Reading an antibody interface on PDS5 B-B

How do you grip a surface that is part loop, part helix, and mixes greasy side chains with acidic ones? Burying hydrophobic surface is favorable, but taking water away from a carboxylate or a backbone amide is costly unless the binder supplies a partner. That is the problem posed by this site on the sister chromatid cohesion protein PDS5 B-B from Pancrustacea.

Target sequence: MGRGDNLTILYPPGCREVTEDVGPDELIRRLKTLAHTLQSMGQDDGAYQEYIPLAMHIADDFFLSYASRDVQLLIACCIADVLRVYAPEAPYKDPPQVKTIFMFLIKQLGGLKDPKDRH

Starting antibody Fv: VH: QVQLQQSGAELVKPGASVKLSCTPSGFTFTGVYVQWVKQRPEQGLEWIGRIIPRNGDTKYDPKFQGKATITADTSSNTAYLQLSSLTSEDTAVYYCASGPLTYKELYIMFYWGQGTTVTVSS VL: DIEMTQSPSSLGVSVGEKVTMSCKSSQNLYFKYLEKNLLAWYQQKPGQSPKLLIYWASTRASGVPDRFTGTGSGTDFTLTISSVKAEDLAVYYCQQSLRVPFTFGAGTKLELK

Predicted structure:
Amino acid sequence: MGRGDNLTILYPPGCREVTEDVGPDELIRRLKTLAHTLQSMGQDDGAYQEYIPLAMHIADDFFLSYASRDVQLLIACCIADVLRVYAPEAPYKDPPQVKTIFMFLIKQLGGLKDPKDRH
Amino acid sequence: QVQLQQSGAELVKPGASVKLSCTPSGFTFTGVYVQWVKQRPEQGLEWIGRIIPRNGDTKYDPKFQGKATITADTSSNTAYLQLSSLTSEDTAVYYCASGPLTYKELYIMFYWGQGTTVTVSS
Amino acid sequence: DIEMTQSPSSLGVSVGEKVTMSCKSSQNLYFKYLEKNLLAWYQQKPGQSPKLLIYWASTRASGVPDRFTGTGSGTDFTLTISSVKAEDLAVYYCQQSLRVPFTFGAGTKLELK
Repeated sequence: MGRGDNLTILYPPGCREVTEDVGPDELIRRLKTLAHTLQSMGQDDGAYQEYIPLAMHIADDFFLSYASRDVQLLIACCIADVLRVYAPEAPYKDPPQVKTIFMFLIKQLGGLKDPKDRH
Repeated sequence: QVQLQQSGAELVKPGASVKLSCTPSGFTFTGVYVQWVKQRPEQGLEWIGRIIPRNGDTKYDPKFQGKATITADTSSNTAYLQLSSLTSEDTAVYYCASGPLTYKELYIMFYWGQGTTVTVSS
Repeated sequence: DIEMTQSPSSLGVSVGEKVTMSCKSSQNLYFKYLEKNLLAWYQQKPGQSPKLLIYWASTRASGVPDRFTGTGSGTDFTLTISSVKAEDLAVYYCQQSLRVPFTFGAGTKLELK
């Protein structure tokens, strides 16, 4: 770990780094910005290839197992938008990783009482 | 072909500031990153920091926080390194280095400028 | 910060000899999102700017002769010159680009005996 992890990951303009060192409240704020930015991305923009490492980073075990429900829901939103942006291909290629992400998304959807929260 | 043209040598007094320039050619300025490296006489290479000209995002080695300021001007396709409160420890050759803003090759120093010698003397 | 340790600090050789030099990092340089070790080697000849030789630990940059070979992974990396030429006399630096600050090793100076 490092300060903000400082990994060689490119973030979209306006997005700040999301790392293990960020406190829960600030992490939520940064994830909201990232989720909003990802939501605005269209499927037809080939320019988003530079964010493939970011897409993989937000699906890391640290985030998928984060204790805060708000964080987990925001991560799920980010991952859902990643899947939409890169469709029909996903940046998640490793079979164990794909299984973990799939089970995570099912768990988060199973926890939703109002379908509007997902859309 | 890619070239990084750096500004000429500087002779400056202690306590002053200096602003060095680096102008890449042969690729689109908003499609690259620019990094700065210091080399004191008979010493090795020190990474100072980098900028992404497309959005102005910077990162620095903490050792250079407050000493170095990296900027980019997309209207002139030029990156700058400003060094403040100069001391004899700042006497060095300063290189800019660059490469394409691609996720696979990010921050690899594919191209180097010729270097700018800064001499701080009283 | 990731500390980069190069050895030896200098190395005397004759033209035609095989040489190896070591670069060790204080942290694993494997970047799982690219499946690459983010380690590069640079050559700096006297009076010249550094020049990229190897990136991703083992990939030769364009125009670099095949006598230069990078190997290693994780924390241990080696640059090998299979048959040294007079033009290879330089200081060789490794650098990690996994985490800011992107630190260099102190260099290995290759000299003629």

All structures here are models, and every binding outcome is predicted from them rather than measured. Antibody residues carry HC (heavy chain) or LC (light chain), numbered sequentially along each chain; unprefixed residues are the target's. Each mutant is built on, and compared with, the best design so far.

1. HC Arg54Ile with HC Leu106Arg sends computed binding sharply down. Originally, HC Arg54 in CDR-H2 forms a salt bridge with Glu50, and HC Leu106 in CDR-H3 packs against Thr8. The mutant has no reliable pose, but removing one charge partner and putting a charge into a packing position could both hurt.

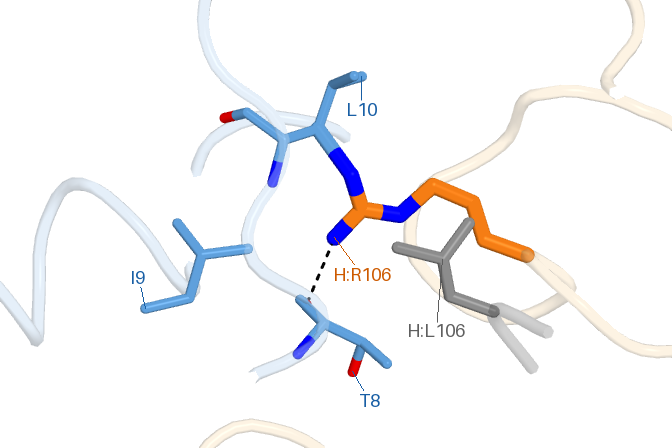
HC Leu106Arg beside Thr8, Ile9 and Leu10, with the old side chain gray, the new one orange and target residues blue. In every panel, a dashed line is a polar contact in that particular model; some don't hold up in repeat predictions, and the text doesn't count them.

2. HC Leu106Phe plus HC Tyr107Gly leaves computed binding about level. The phenylalanine reaches both Thr8 and Leu10, while glycine gives up the tyrosine's Thr8 contact and HC Leu101 loses Leu10. The gains and losses may cancel. The starting design stays.

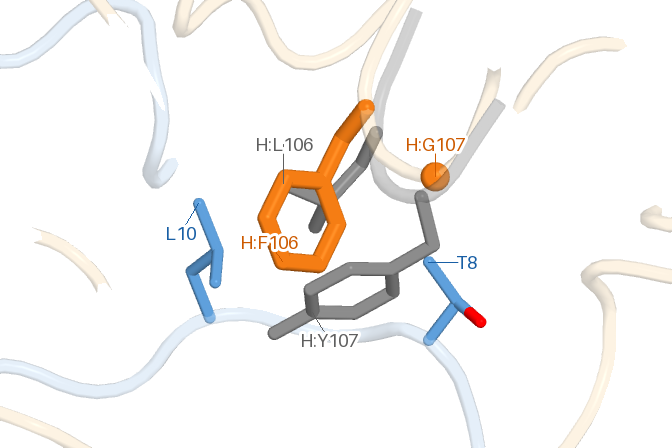
HC Leu106Phe and HC Tyr107Gly with Thr8 and Leu10.

3. With HC Asn55Leu, HC Tyr103Pro, HC Leu106Tyr and LC Tyr33Phe, computed binding falls steeply. No dependable pose emerges. Proline probably cannot replace the ring lying across Gln49, Glu50, Ile52 and Pro53, and phenylalanine lacks the hydroxyl of LC Tyr33, which hydrogen-bonds to His57 from CDR-L1. Four substitutions leave the cause open.

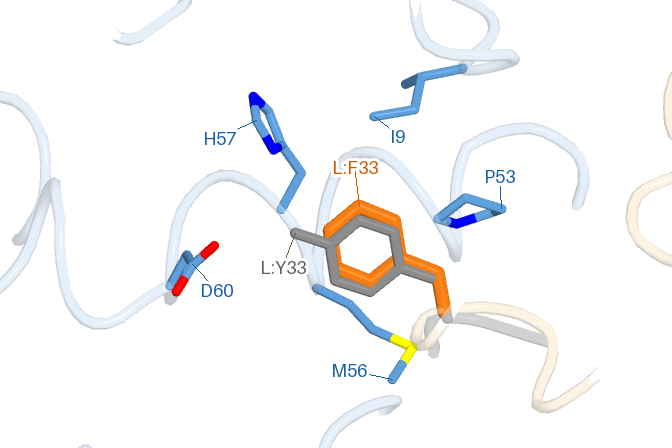
LC Tyr33Phe, overlaid on the earlier pose, near Ile9, Pro53, Met56, His57 and Asp60.

4. HC Tyr103Trp and HC Tyr107Phe together raise computed binding. The larger indole trades Gln49 for Met56 while keeping Glu50, Ile52 and Pro53, and HC Phe107 adds Leu10 to its Thr8 contact. Better hydrophobic coverage plausibly outweighs the lost salt bridge between HC Lys59 and Glu17. Both substitutions carry forward.

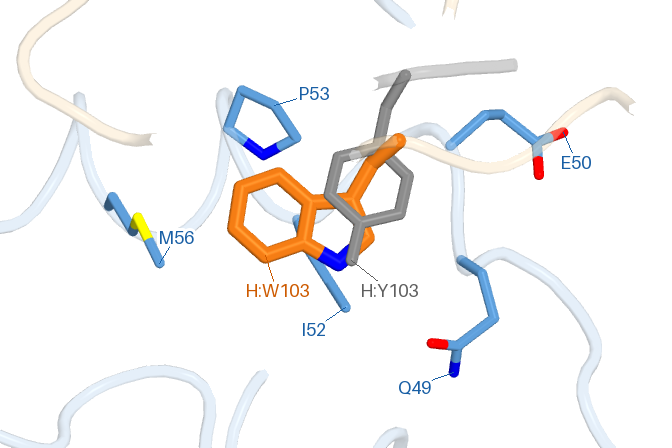
HC Tyr103Trp against Gln49, Glu50, Ile52, Pro53 and Met56.

5. Computed binding drops heavily with LC Phe31Glu and LC Tyr33Phe. Beforehand, LC Phe31 rests on Ile9 and Pro53, a poor setting for a carboxylate, and LC Tyr33 hydrogen-bonds to both His57 and Asp60. Either change could explain why the mutant finds no convincing pose.

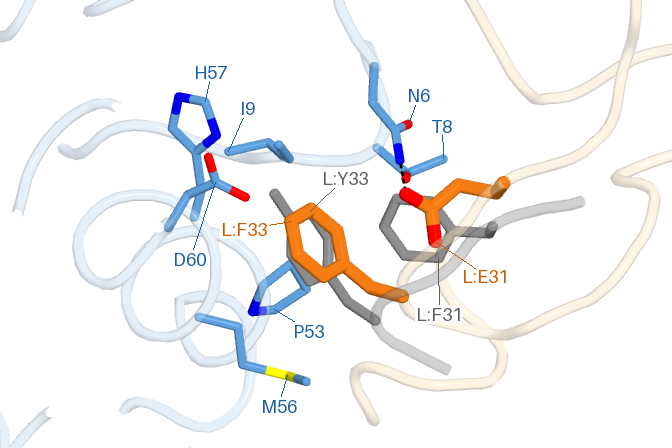
LC Phe31Glu and LC Tyr33Phe near Thr8, Ile9, Pro53, His57 and Asp60.

6. LC Tyr33Arg paired with LC Arg99Tyr also takes computed binding far down. The new arginine forms a salt bridge with Asp60 but loses Ile9 packing and the His57 hydrogen bond, and several contacts elsewhere disappear. LC Tyr99 keeps packing on Asn6 and Leu7, so position 33 is the likelier cause.

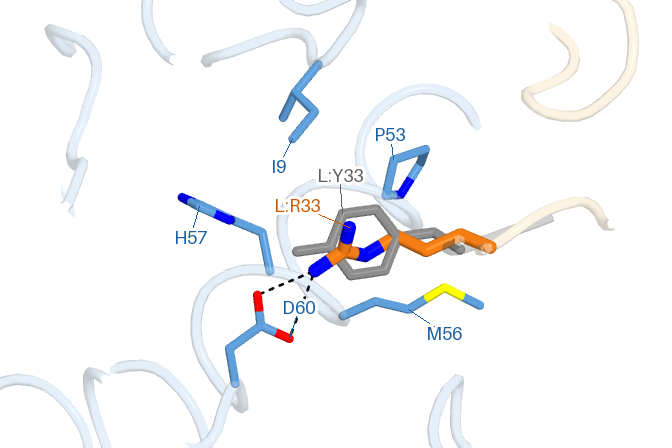
LC Tyr33Arg among Ile9, Pro53, Met56, His57 and Asp60.

7. Combining HC Asn55Leu, HC Leu101Phe, HC Leu106Lys and LC Tyr33Thr produces a large fall in computed binding. The old residues contact Pro13, Glu50, the Thr8/Leu10 pair and the Met56 region, respectively. Threonine is probably too short to stand in for tyrosine, though with no trustworthy pose that remains a guess.

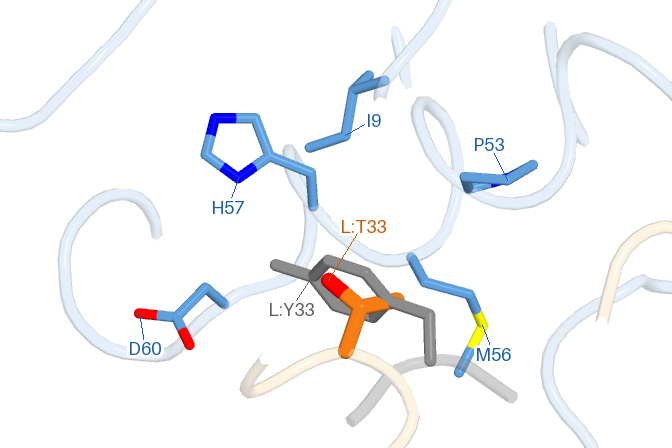
LC Tyr33Thr with Ile9, Pro53, Met56, His57 and Asp60.

8. For HC Arg54Lys, HC Leu106Asn, HC Phe107Tyr and LC Arg99Thr, computed binding is much lower. The pose is again uncertain. Lysine keeps the charge facing Glu50 but lacks arginine's forked hydrogen-bonding group, while asparagine makes the contact with Thr8 and Leu10 more polar. Neither effect is isolated.

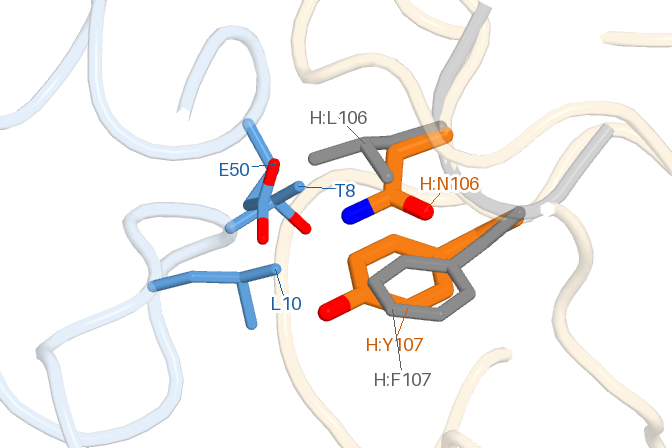
HC Leu106Asn and HC Phe107Tyr, overlaid on the earlier pose, beside Thr8, Leu10 and Glu50.

9. HC Arg50Tyr with HC Arg54Met pushes computed binding down a long way. No well-defined pose results. HC Arg50 only grazes Leu10, so the more obvious loss is the Glu50 salt bridge, which neutral methionine cannot form.

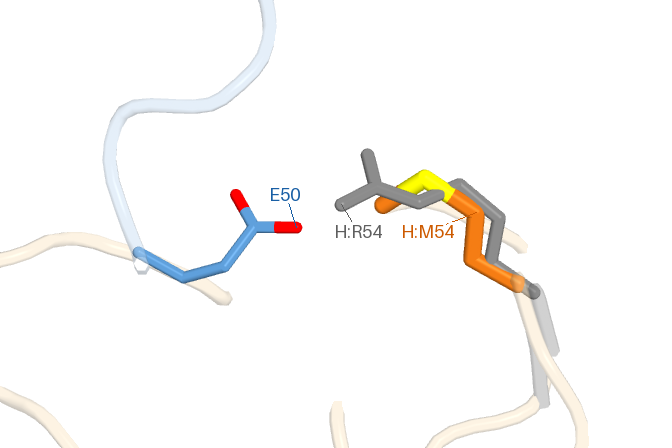
HC Arg54Met, overlaid on the earlier pose, next to Glu50.

10. HC Leu106His and LC Val100Thr lower computed binding. Histidine gains a hydrogen bond to the Thr8 backbone but gives up Leu10, while threonine preserves the main-chain bond to Asn6. The new bond may not repay the cost of burying more polar groups.

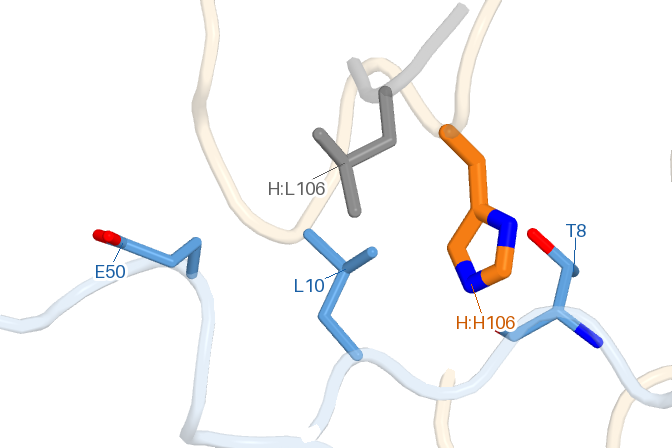
HC Leu106His near Thr8, Leu10 and Glu50.

11. Computed binding plunges with HC Arg54Glu and HC Phe107Asn. The Glu50 salt bridge becomes a close approach of two negative charges, which should repel. Asparagine hydrogen-bonds to Thr8 but surrenders the ring's packing on Thr8 and Leu10.

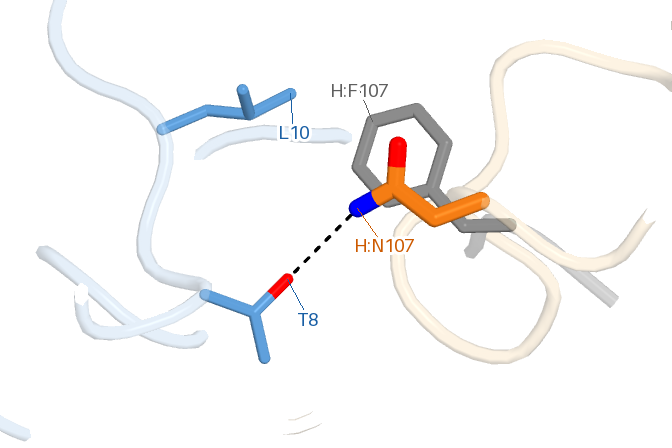
HC Phe107Asn beside Thr8 and Leu10.

12. HC Phe29Ser, HC Trp103Tyr, LC Leu98Ile and LC Arg99Tyr leave computed binding essentially unchanged. HC position 29 makes no steady contact, and both LC substitutions keep their partners. Tyrosine swaps Met56 back for Gln49, and the Glu17 salt bridge returns, suggesting that either ring can serve at HC 103. The best design so far remains mutant 4.

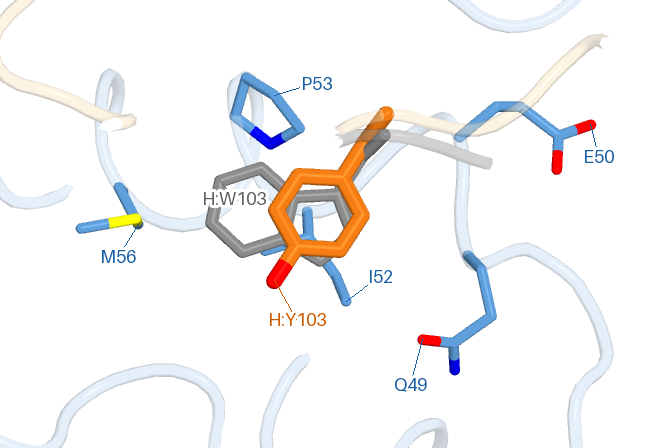
HC Trp103Tyr against Gln49, Glu50, Ile52, Pro53 and Met56.

13. With LC Leu98Gln and LC Val100Phe, computed binding goes up. These CDR-L3 positions keep their main-chain hydrogen bonds to Thr8 and Asn6, and glutamine still packs on Leu7. The new ring covers Asn6 and Thr8, and LC Phe102 also reaches Thr8 as HC Leu106 leaves it. That added packing may explain the gain. Both substitutions are kept.

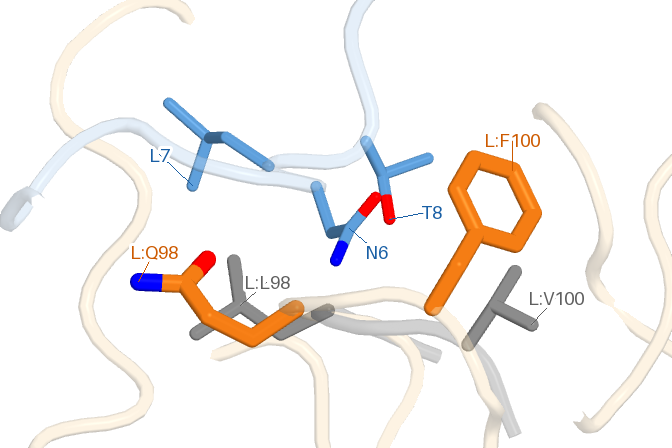
LC Leu98Gln and LC Val100Phe along Asn6, Leu7 and Thr8.

14. HC Asn55Arg, HC Lys59Arg, HC Leu106Ile and LC Phe31Tyr lift computed binding further. HC Arg55 trades Pro13 for a Glu50 salt bridge, Tyr48 packing and a hydrogen bond to the Ala47 backbone. HC Arg59 turns glancing contacts into an Asn6 hydrogen bond and a Glu17 salt bridge. LC Tyr31 leaves Ile9 and Pro53 but bonds to the Thr8 backbone, while HC Ile106 hardly reaches the target. The polar additions probably help as a group, and all four substitutions carry forward.

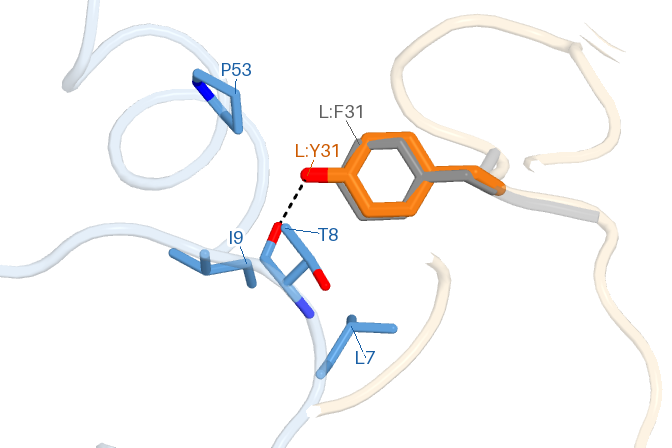
LC Phe31Tyr with Leu7, Thr8, Ile9 and Pro53.

15. HC Arg50Phe plus HC Ile106Arg brings computed binding down sharply. Both gain contacts, phenylalanine with Leu10 and arginine with the Thr8 backbone. However, HC Ile52 loses Leu10, and the hydrogen bonds from HC Arg55 to Ala47 and HC Arg59 to Asn6 vanish, suggesting that the newcomers disturb their neighbors.

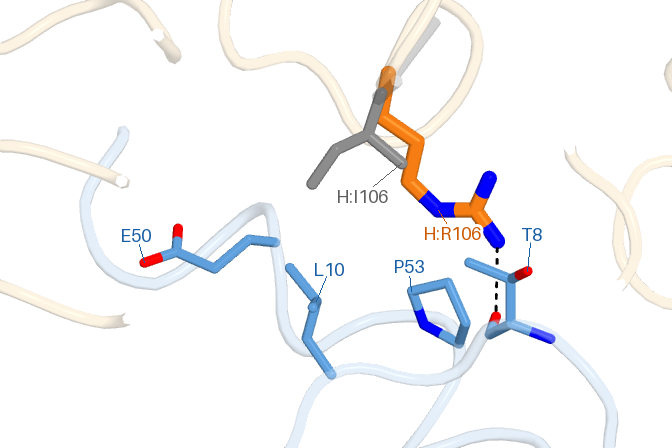
HC Ile106Arg near Thr8, Leu10, Glu50 and Pro53.

16. A large drop in computed binding follows HC Ile52Val, LC Tyr33His, LC Ser97Tyr and LC Phe102Asn. Valine keeps Leu10, but histidine holds Met56 and Asp60 without His57, LC 97 loses its backbone bond to Thr8, and LC 102 moves from Thr8 to Leu7. The whole pose shifts, with HC Arg55 exchanging Glu50 for Asp45, so blame is hard to place.

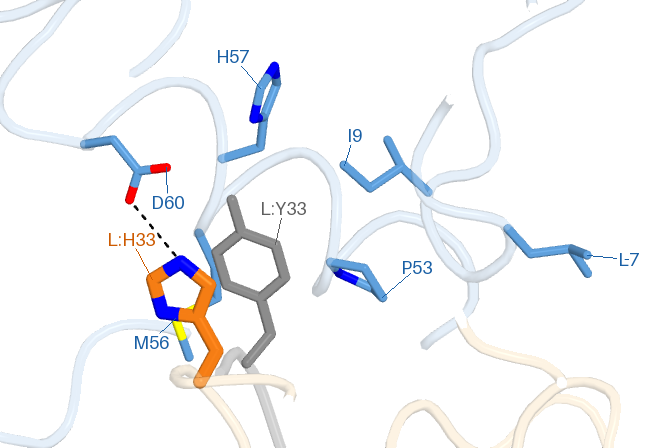
LC Tyr33His near Ile9, Met56, His57 and Asp60.

17. HC Arg55Ile and HC Asp57Trp cut computed binding severely. Isoleucine merely brushes Tyr51, abandoning Ala47, Tyr48 and Glu50. Tryptophan packs on Pro13 where aspartate only skimmed Leu10 and Tyr11, apparently too little compensation.

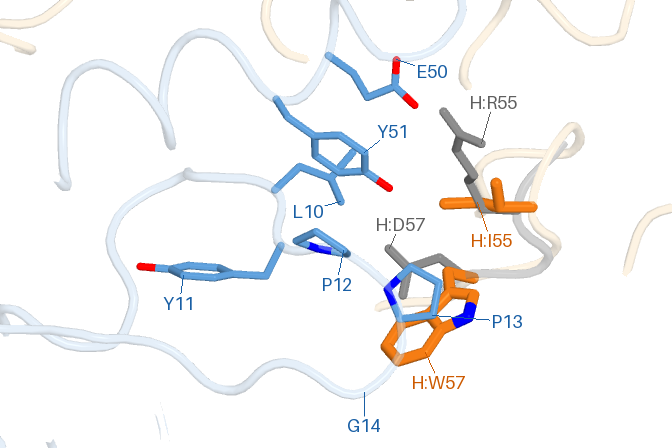
HC Arg55Ile and HC Asp57Trp near Leu10, Tyr11, Pro13, Glu50 and Tyr51.

The best design overall is mutant 14, which includes the substitutions from mutants 4 and 13. Its computed binding is far above the start's, and its interface is modeled with confidence.

Final sequence: VH: QVQLQQSGAELVKPGASVKLSCTPSGFTFTGVYVQWVKQRPEQGLEWIGRIIPRRGDTRYDPKFQGKATITADTSSNTAYLQLSSLTSEDTAVYYCASGPLTWKEIFIMFYWGQGTTVTVSS VL: DIEMTQSPSSLGVSVGEKVTMSCKSSQNLYYKYLEKNLLAWYQQKPGQSPKLLIYWASTRASGVPDRFTGTGSGTDFTLTISSVKAEDLAVYYCQQSQRFPFTFGAGTKLELK

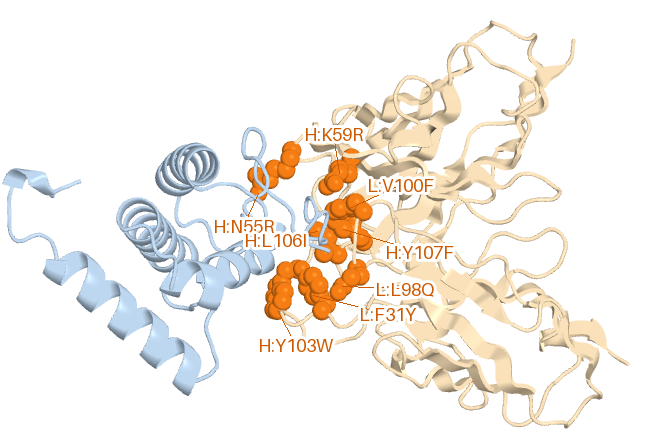
The final complex, with the target pale blue, the binder pale orange and side chains that differ from the start as orange spheres.

So what does this target want? The predictions favor arginines facing its acids: HC 54 and 55 at Glu50, and HC 59 at Glu17, alongside LC Lys32 at Asp60. They favor an aromatic ring at HC 103 over Ile52 and Pro53, and tyrosine at LC 33, packing on Met56 and hydrogen-bonding to His57 and Asp60. Along Asn6 to Thr8, they favor backbone hydrogen bonds from LC 97, 98 and 100, surrounded by rings at LC 31, 100 and 102 and HC 107.

They argue against replacing HC Arg54 or LC Tyr33, placing an acid opposite Glu50, or putting charged or strongly polar side chains at HC 106. Every mutant combines substitutions, so these preferences are inferred from patterns and none is isolated.